# Designing a nanobody against a DUF4258 domain-containing protein

The target is an archaeal DUF4258 domain-containing protein.

Target sequence: MLIDKIKEQILLNNYIITFHAHRRMDERGISTEDLVNLILDGSIIEDYPDSRPCPSALIAGRAGWRYCHAVVALCENHLRIITVYWPEDGEWKDNMTRRMN

Starting nanobody, numbered sequentially rather than by an antibody scheme: QVQLQESGGGLVQAGGSLRLSCAASGSTFSDYAVGWYRQAPGKEREFVAAISNFDKTLYRDSVKGRFTISRDNAKNTVYLQMNSLKPEDTAVYYCAANLLLRYGNLRYWGQGTQVTVSS

Co-folded model of the target and the binder:
């Protein structure tokens, strides 16, 4: 999955935020601007090519001074924001590497 | 309900410059992301540059350093300044504007403007 294509879709507002992702963003105080910034700064840190209905990826990037994670699905005609969260140290090393617990 | 009008295309010699404009009517541009795309004969339409509603920019690698996208919200217009033009830049250039809604988006396209770069 190409990070440049994902960034293009984000910059062009060619995405939708799922109901679940909206709830997570509201609960965690993550604005749409924060989401845009984390993806534009971001890198793919896990790839899920077999996810349905569309291939998806986990992106880590900064929203301001904090690292943030987003799961995005790259569909043929648009991007879907599946979830957004602040990574926890118990689950992630350096906000990037999933721990093997 | 938003209408987009491109202008500023034309014929220019290699090494020359053009400034394309994408003007909106029917709504303000400040909440829209705007992208420029181009399509040469026999090729797929390709991304050129974008400016978000937060003024973050992105460029295709082949135009970085030569092209600059900018926004003037008072004039409801987005510009693409194209410098150091090459024959490979010859294409129809399209602007597109996208408004993000809570559960979707609205997208509008211009009709395109021809840019021809002669050697």
């Amino acid at each position: 999955m190409l990070i440049d294509k994902i960034k293009e879709q984000i910059l062009l507002n060619n995405y939708i935020i799922t109901f679940h992702a909206h709830r997570r963003m509201d609960e965690r105080g993550i604005s749409t601007e924060d989401l845009v910034n984390l993806i534009l700064d971001g890198s793919i840190i896990e790839d899920y090519p077999d996810s349905r209905p569309c291939p998806s990826a986990l992106i880590a990037g900064r929203a301001g001074w904090r690292y943030c994670h987003a799961v995005v699905a790259l569909c043929e005609n648009h991007l879907r924001i599946i979830t957004v969260y602040w990574p926890e140290d118990g689950e992630w090393k350096d906000n990037m590497t999933r721990r093997m617990n | 309900q938003v209408q987009l009008q491109e202008s500023g295309g034309g014929l220019v010699q290699a090494g020359g410059s053009l400034r394309l404009s994408c003007a909106a009517s029917g709504s303000t541009f400040s909440d829209y992301a705007v992208g420029w795309y181009r399509q040469a004969p026999g090729k797929e339409r390709e991304f050129v540059a974008a400016i978000s509603n937060f003024d973050k920019t992105l460029y295709r690698d082949s135009v970085k350093g030569r092209f600059t996208i900018s926004r003037d919200n008072a004039k409801n217009t987005v510009y693409l300044q194209m410098n150091s033009l090459k024959p490979e830049d010859t294409a129809v250039y399209y602007c597109a504007a996208n408004l993000l809604l809570r559960y979707g988006n609205l997208r509008y396209w211009g009709q395109g403007t021809q840019v021809t770069v002669s050697s």

All structures and outcomes here are model predictions, and none has been checked by experiment.

## 1. How does N98S/R102T/G104L compare with the start?

It comes out far behind in the prediction. In the starting design, our first reference, CDR3 residue Asn98 hydrogen-bonds to target Leu12 and Asn13, Arg102 forms a salt bridge with target Asp26, and Gly104 grazes target Ile16. The candidate cannot be placed reliably, leaving the responsible mutation unknown.

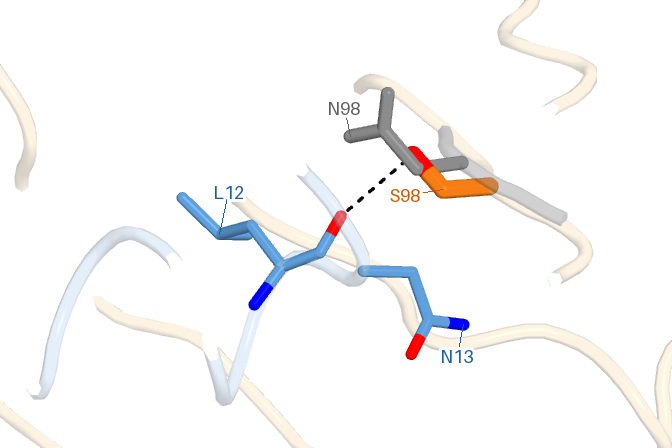
N98S near target Leu12 and Asn13, with the old side chain gray, the new one orange and target residues blue. Only one of the repeated predictions is pictured each time, with dashes for its possible hydrogen bonds; the text counts only contacts that most of the models share.

## 2. What does Y32L/S52M do?

The modelled interface deteriorates sharply. Binder Tyr32 in CDR1 originally brushes target Asn13, and Ser52 in CDR2 rests against target Leu11. Removing a ring and lengthening a small side chain together leave no dependable binding geometry.

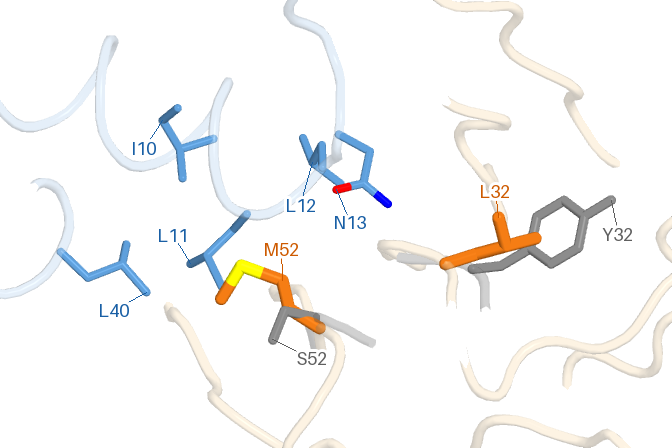
Y32L/S52M overlaid on the reference pose, near target Leu11, Asn13 and Leu40.

## 3. How does F54R/N98F/R102N fare?

It is inferior by the score, and its placement is uncertain. The binder gives up Phe54's contact with target Glu33 and Val36, Asn98's polar side chain and Arg102's charge. Any of these could matter.

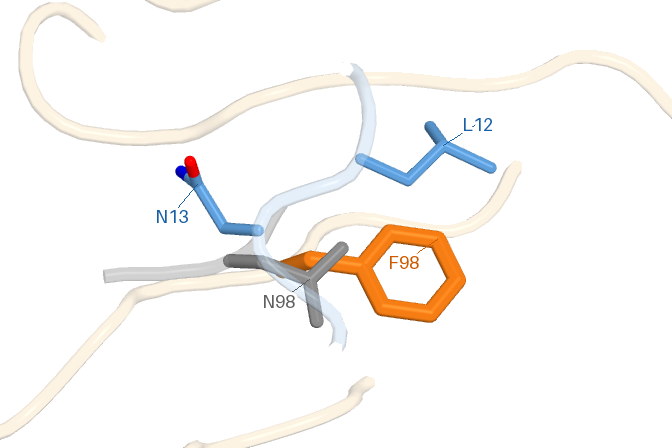
N98F beside target Leu12 and Asn13.

## 4. What follows from L58Y/N98L?

The pair is computed to be strongly unfavorable. Binder Leu58 lies against target Glu8 and Leu11, where tyrosine may be too bulky, and leucine at 98 cannot form a side-chain hydrogen bond. With no trustworthy pose, both explanations are tentative.

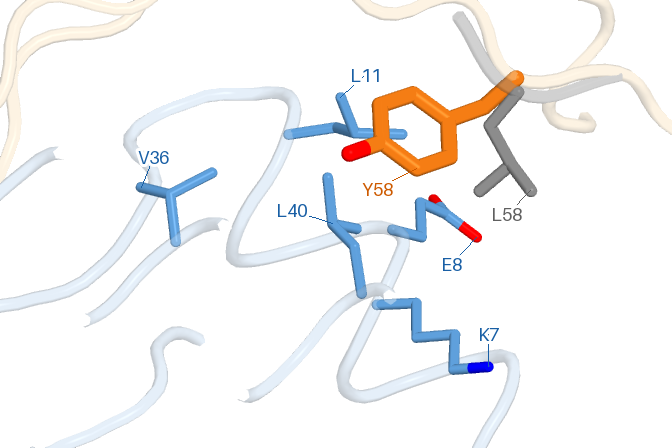
L58Y overlaid on the reference pose, near target Lys7, Glu8 and Leu11.

## 5. What does F54T/N98G do?

It comes out far ahead in the prediction and becomes the reference. Binder Thr54 makes no lasting contact. Gly98 loses the hydrogen bond to target Leu12 but keeps its backbone bond to target Asn13. Meanwhile, framework Tyr37 gains a hydrogen bond to target Glu8, and binder Arg107 meets target Asn14. Removing the side chain at 98 may let the surfaces settle together, although neither mutation is tested alone.

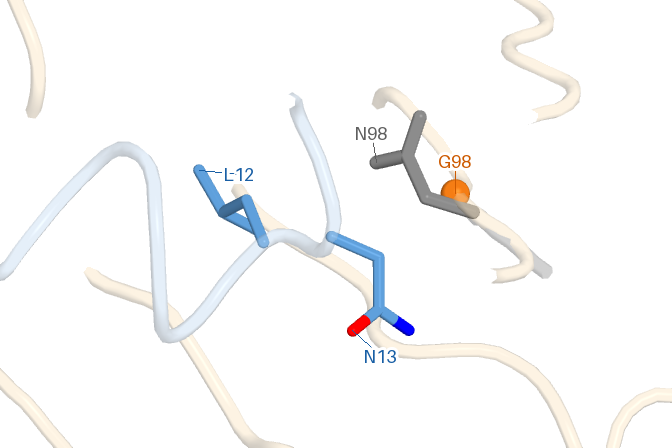
N98G beside target Leu12 and Asn13.

## 6. How does L100I/G104K compare?

It is predicted to diminish binding greatly, and no reliable pose emerges. Binder Leu100 normally leans on target Asn13 and Tyr15. Isoleucine branches nearer the backbone and may fit less well, while lysine adds charge and restricts CDR3 where glycine allows flexibility.

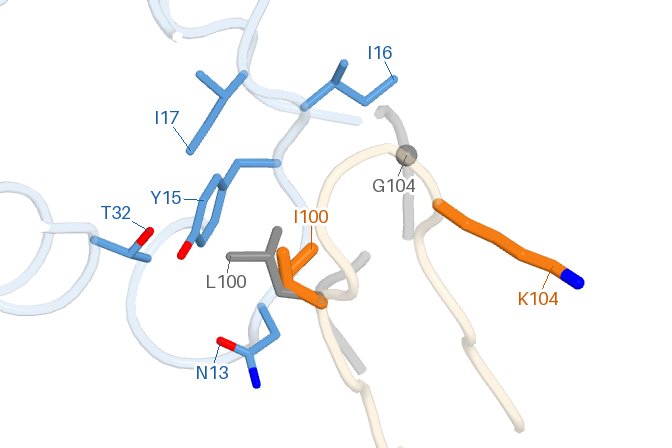
L100I/G104K near target Asn13, Tyr15 and Ile16.

## 7. What happens with A33G/R107K?

The modelled interface improves, and both mutations carry forward. In CDR1, Ala33 presses on target Leu12, whereas Gly33 only skims it. Binder Lys107 retains the contact with target Asn14. Binder Ala50 gains target Leu11, while framework Phe47 leaves target Leu12. This suggests a subtle repositioning, but the contacts do not clearly explain the gain.

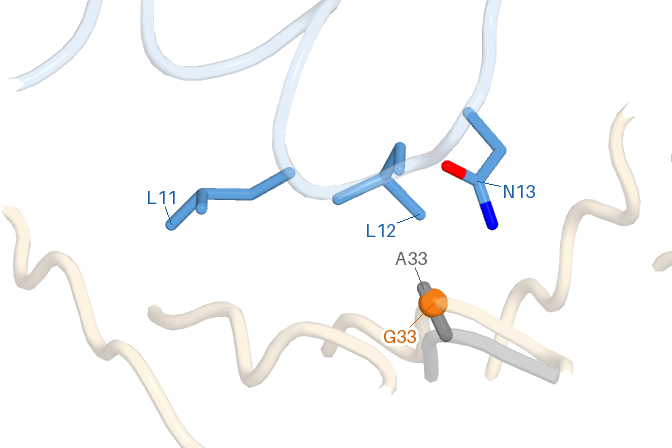
A33G beside target Leu11, Leu12 and Asn13.

## 8. Where does A50I/Y103V stand?

It falls behind the reference in the prediction. Binder Ile50 reaches target Leu12 as well as Leu11, but Val103 loses the tyrosine's contacts with target Thr18, Phe19 and His22. Neighboring Arg102 also releases target His22 and Asp26. The aromatic ring may therefore hold this stretch of CDR3 in place.

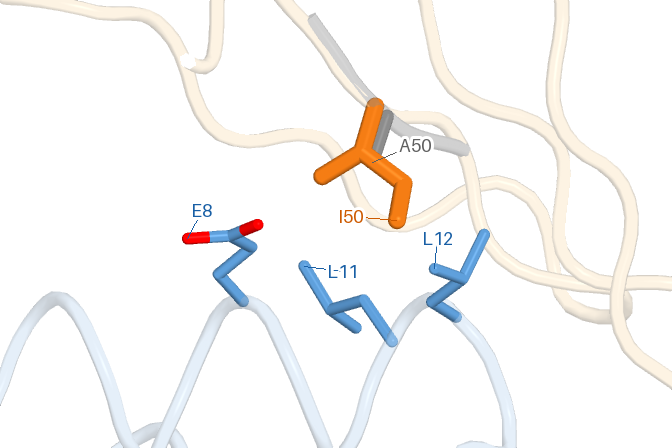
A50I near target Glu8, Leu11 and Leu12.

## 9. What is the effect of K56R/G98N?

This candidate is computed to be unfavorable. Binder Arg56 adds a salt bridge to target Asp41, and Asn98 recovers its bond to the backbone of target Leu12. However, binder Tyr37 loses packing against target Glu8, Ala50 leaves target Leu11, and Asn105 loses its bond to target Asn14. The new polar contacts apparently fail to offset a poorer fit elsewhere.

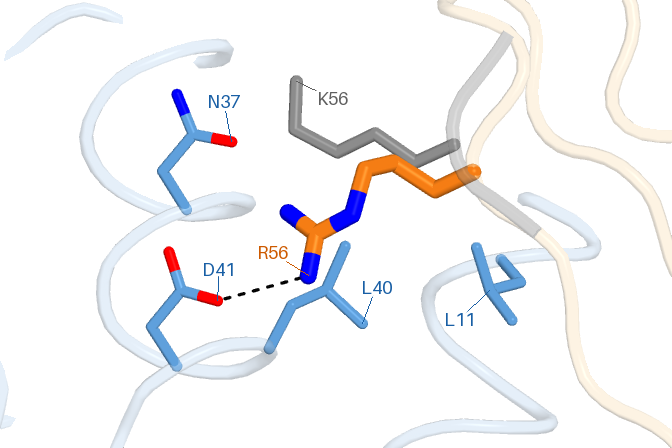
K56R near target Asn37, Leu40 and Asp41.

## 10. How does L58A/L99V fare?

By the score, it is markedly inferior. Binder Leu58 covers target Lys7 and Glu8, whereas alanine only grazes target Leu11. Binder position 99 stays marginal with either residue. Lost CDR2 packing is the likelier cause, since even charged target residues offer hydrocarbon stems for leucine to rest on.

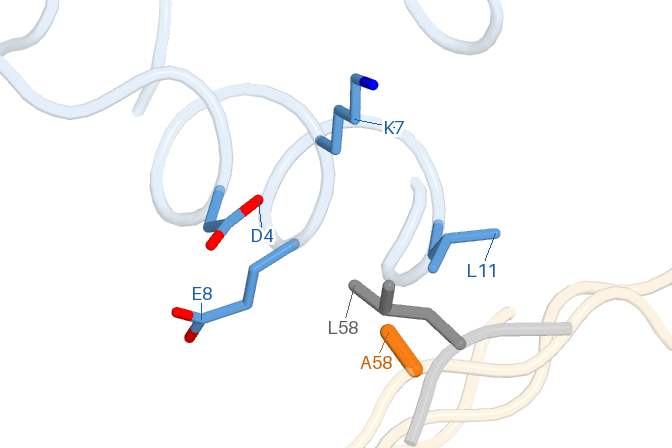
L58A near target Lys7, Glu8 and Leu11.

## 11. What follows from L58N/A96V?

The prediction is essentially level, so the reference stays. Binder Asn58 loosens the contact with target Lys7 and Glu8, while Val96, at the base of CDR3, fits against target Leu12. Binder Tyr37 switches its hydrogen bond from target Glu8 to Gln9. A nonpolar gain may be cancelling a loss.

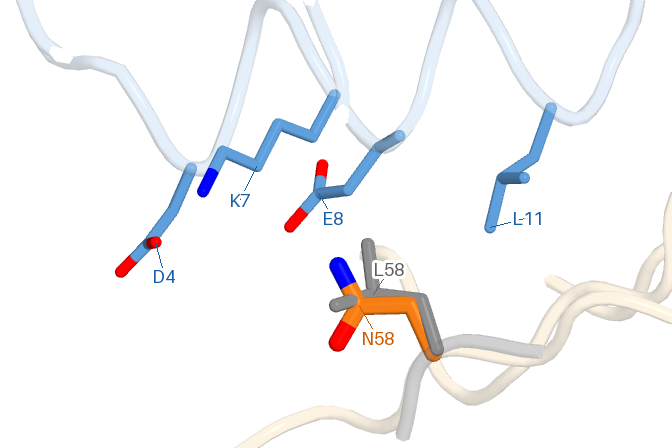
L58N near target Lys7, Glu8 and Leu11.

## 12. What does Y103A/K107P do?

The modelled interface deteriorates severely, with no credible placement. Alanine removes the binder's ring from target Phe19 and His22. Proline replaces the lysine touching target Asn14 and constrains the backbone. Either could unsettle CDR3.

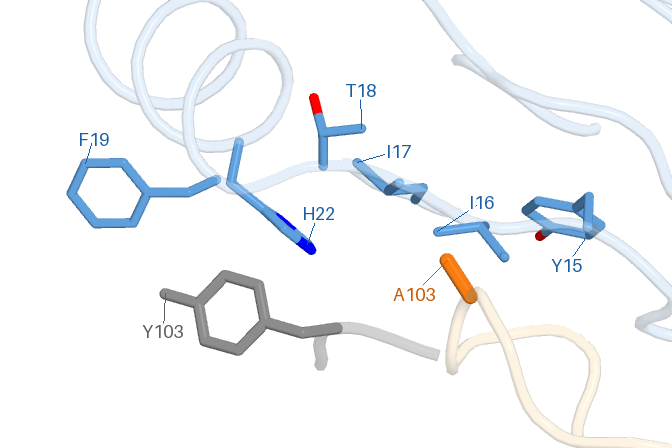
Y103A overlaid on the reference pose, near target Thr18, Phe19 and His22.

## 13. How does V34L/S52M/R102K compare?

The trio is predicted to diminish binding. Binder Leu34 remains peripheral, and Met52 keeps target Leu11 while reaching Val36. Binder Lys102 holds target His22 but loses the salt bridge to Asp26. Positive charge alone may not replace arginine's longer reach and forked tip.

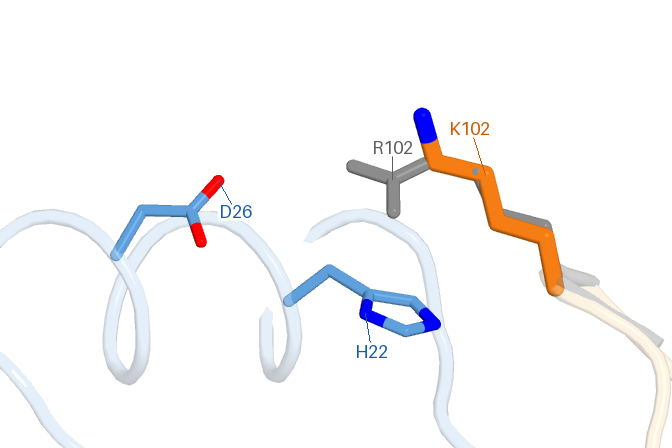
R102K beside target His22 and Asp26.

## 14. What happens with Y32T/G35N/S52N?

This candidate finishes far behind in the prediction and cannot be positioned with confidence. The three original binder residues sit near the target's Leu11–Asn13 stretch. Larger, polar asparagines at 35 and 52 may suit its leucines poorly, though losing Tyr32 could also contribute.

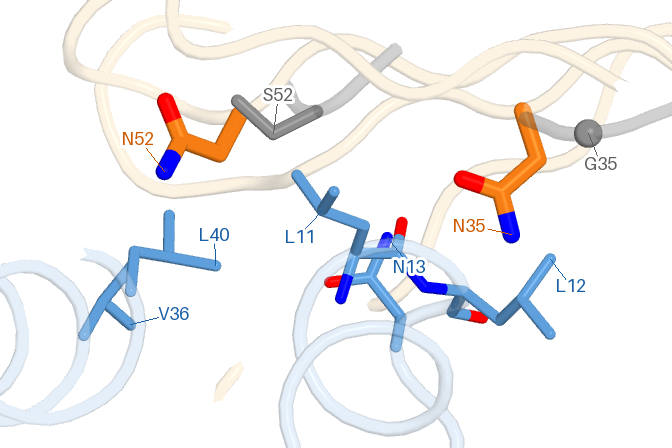
G35N/S52N near target Leu11, Leu12 and Asn13.

## 15. Where does R102Y/G104I stand?

It is greatly inferior by the score. Neither new residue keeps a stable contact, so the hold on target His22 and Asp26 from position 102 disappears. Binder Leu100, Tyr103 and Asn105 also lose contacts with target Asn13, Phe19 and Asn14, respectively, suggesting a disturbance across CDR3.

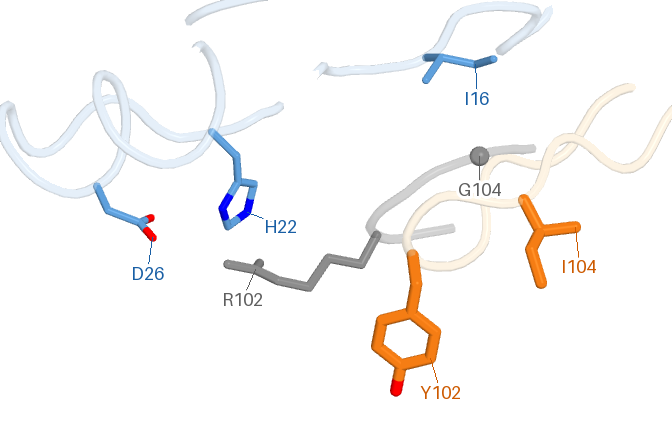
R102Y/G104I near target Ile16, His22 and Asp26.

## 16. What is the effect of G35D/T57P?

It is computed to be highly unfavorable, and the pose is uncertain. Binder Gly35 and Thr57 originally just brush target Leu12 and Leu11, respectively. Aspartate may force a charge against a nonpolar surface, and proline may distort CDR2.

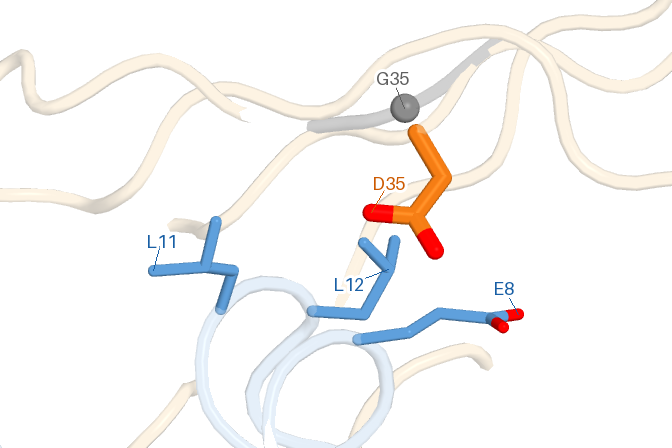
G35D overlaid on the reference pose, near target Glu8, Leu11 and Leu12.

## 17. How does T54F/A96I/G104M fare?

It is predicted to boost binding and becomes the reference. The binder's restored Phe54 spreads over target Thr32, Glu33 and Val36, Ile96 meets target Leu12, and Met104 only skims target Ile16. Binder Asn53 gains a hydrogen bond to target Asn13, while Tyr37 trades target Glu8 for Gln9. Added nonpolar contact at 54 and 96 plausibly helps, though the contributions cannot be separated.

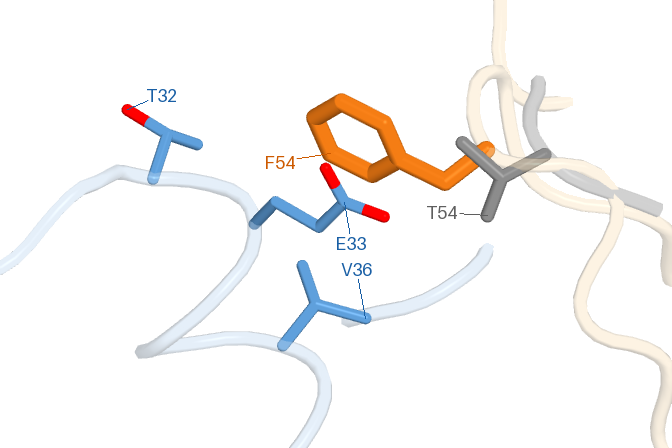
T54F beside target Thr32, Glu33 and Val36.

## 18. What happens with N53Q/K56R?

The prediction is about even, and neither mutation is kept. Binder Gln53 preserves the bond to target Asn13. Arg56 stays against target Leu40 and adds a hydrogen bond to target Asn37 and a salt bridge to Asp41. These bonds may merely repay the cost of displacing water. The tie also suggests that G98N is the liability in candidate 9.

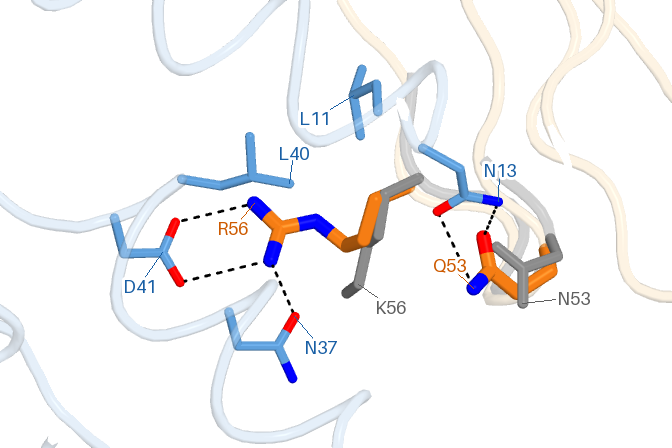
N53Q/K56R near target Asn13, Asn37, Leu40 and Asp41.

## The resulting design

Candidate 17 is the best overall, far ahead of the start in the prediction and with a confidently modelled interface. It carries A33G/A96I/N98G/G104M/R107K, with position 54 back to phenylalanine.

Final sequence: QVQLQESGGGLVQAGGSLRLSCAASGSTFSDYGVGWYRQAPGKEREFVAAISNFDKTLYRDSVKGRFTISRDNAKNTVYLQMNSLKPEDTAVYYCIAGLLLRYMNLKYWGQGTQVTVSS

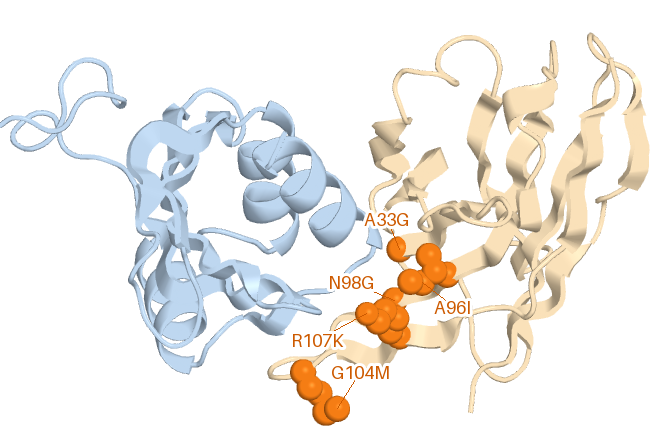
The whole final complex, with the target pale blue, the binder pale orange and side chains that differ from the start as orange spheres.

## What does this target want from a binder?

The predictions favor a close, largely nonpolar fit around target Leu11 and Leu12, supplied by binder Tyr37, Ala50, Ser52 and Ile96. Glycines at binder positions 33 and 98 appear to leave useful room, though each arrives alongside another mutation. Target Asn13 takes hydrogen bonds from binder Asn53, Asn105 and the backbone of Gly98.

In CDR2, the favored design places Leu58 against target Lys7 and Glu8, Lys56 against target Leu40, and Phe54 against target Val36, although that ring is not indispensable. In CDR3, the predictions favor leucine at 100 for target Tyr15, arginine at 102 for target His22 and Asp26, and an aromatic ring at 103 for target Phe19 and His22.

They disfavor candidates that replace binder Arg102, shrink Tyr103, cut Leu58 to alanine, put asparagine or aspartate at 35, or introduce proline at 57 or 107. These cautions are inferred from combined mutations. Across the candidates, overall fit seems to matter more to predicted binding than an extra hydrogen bond or salt bridge.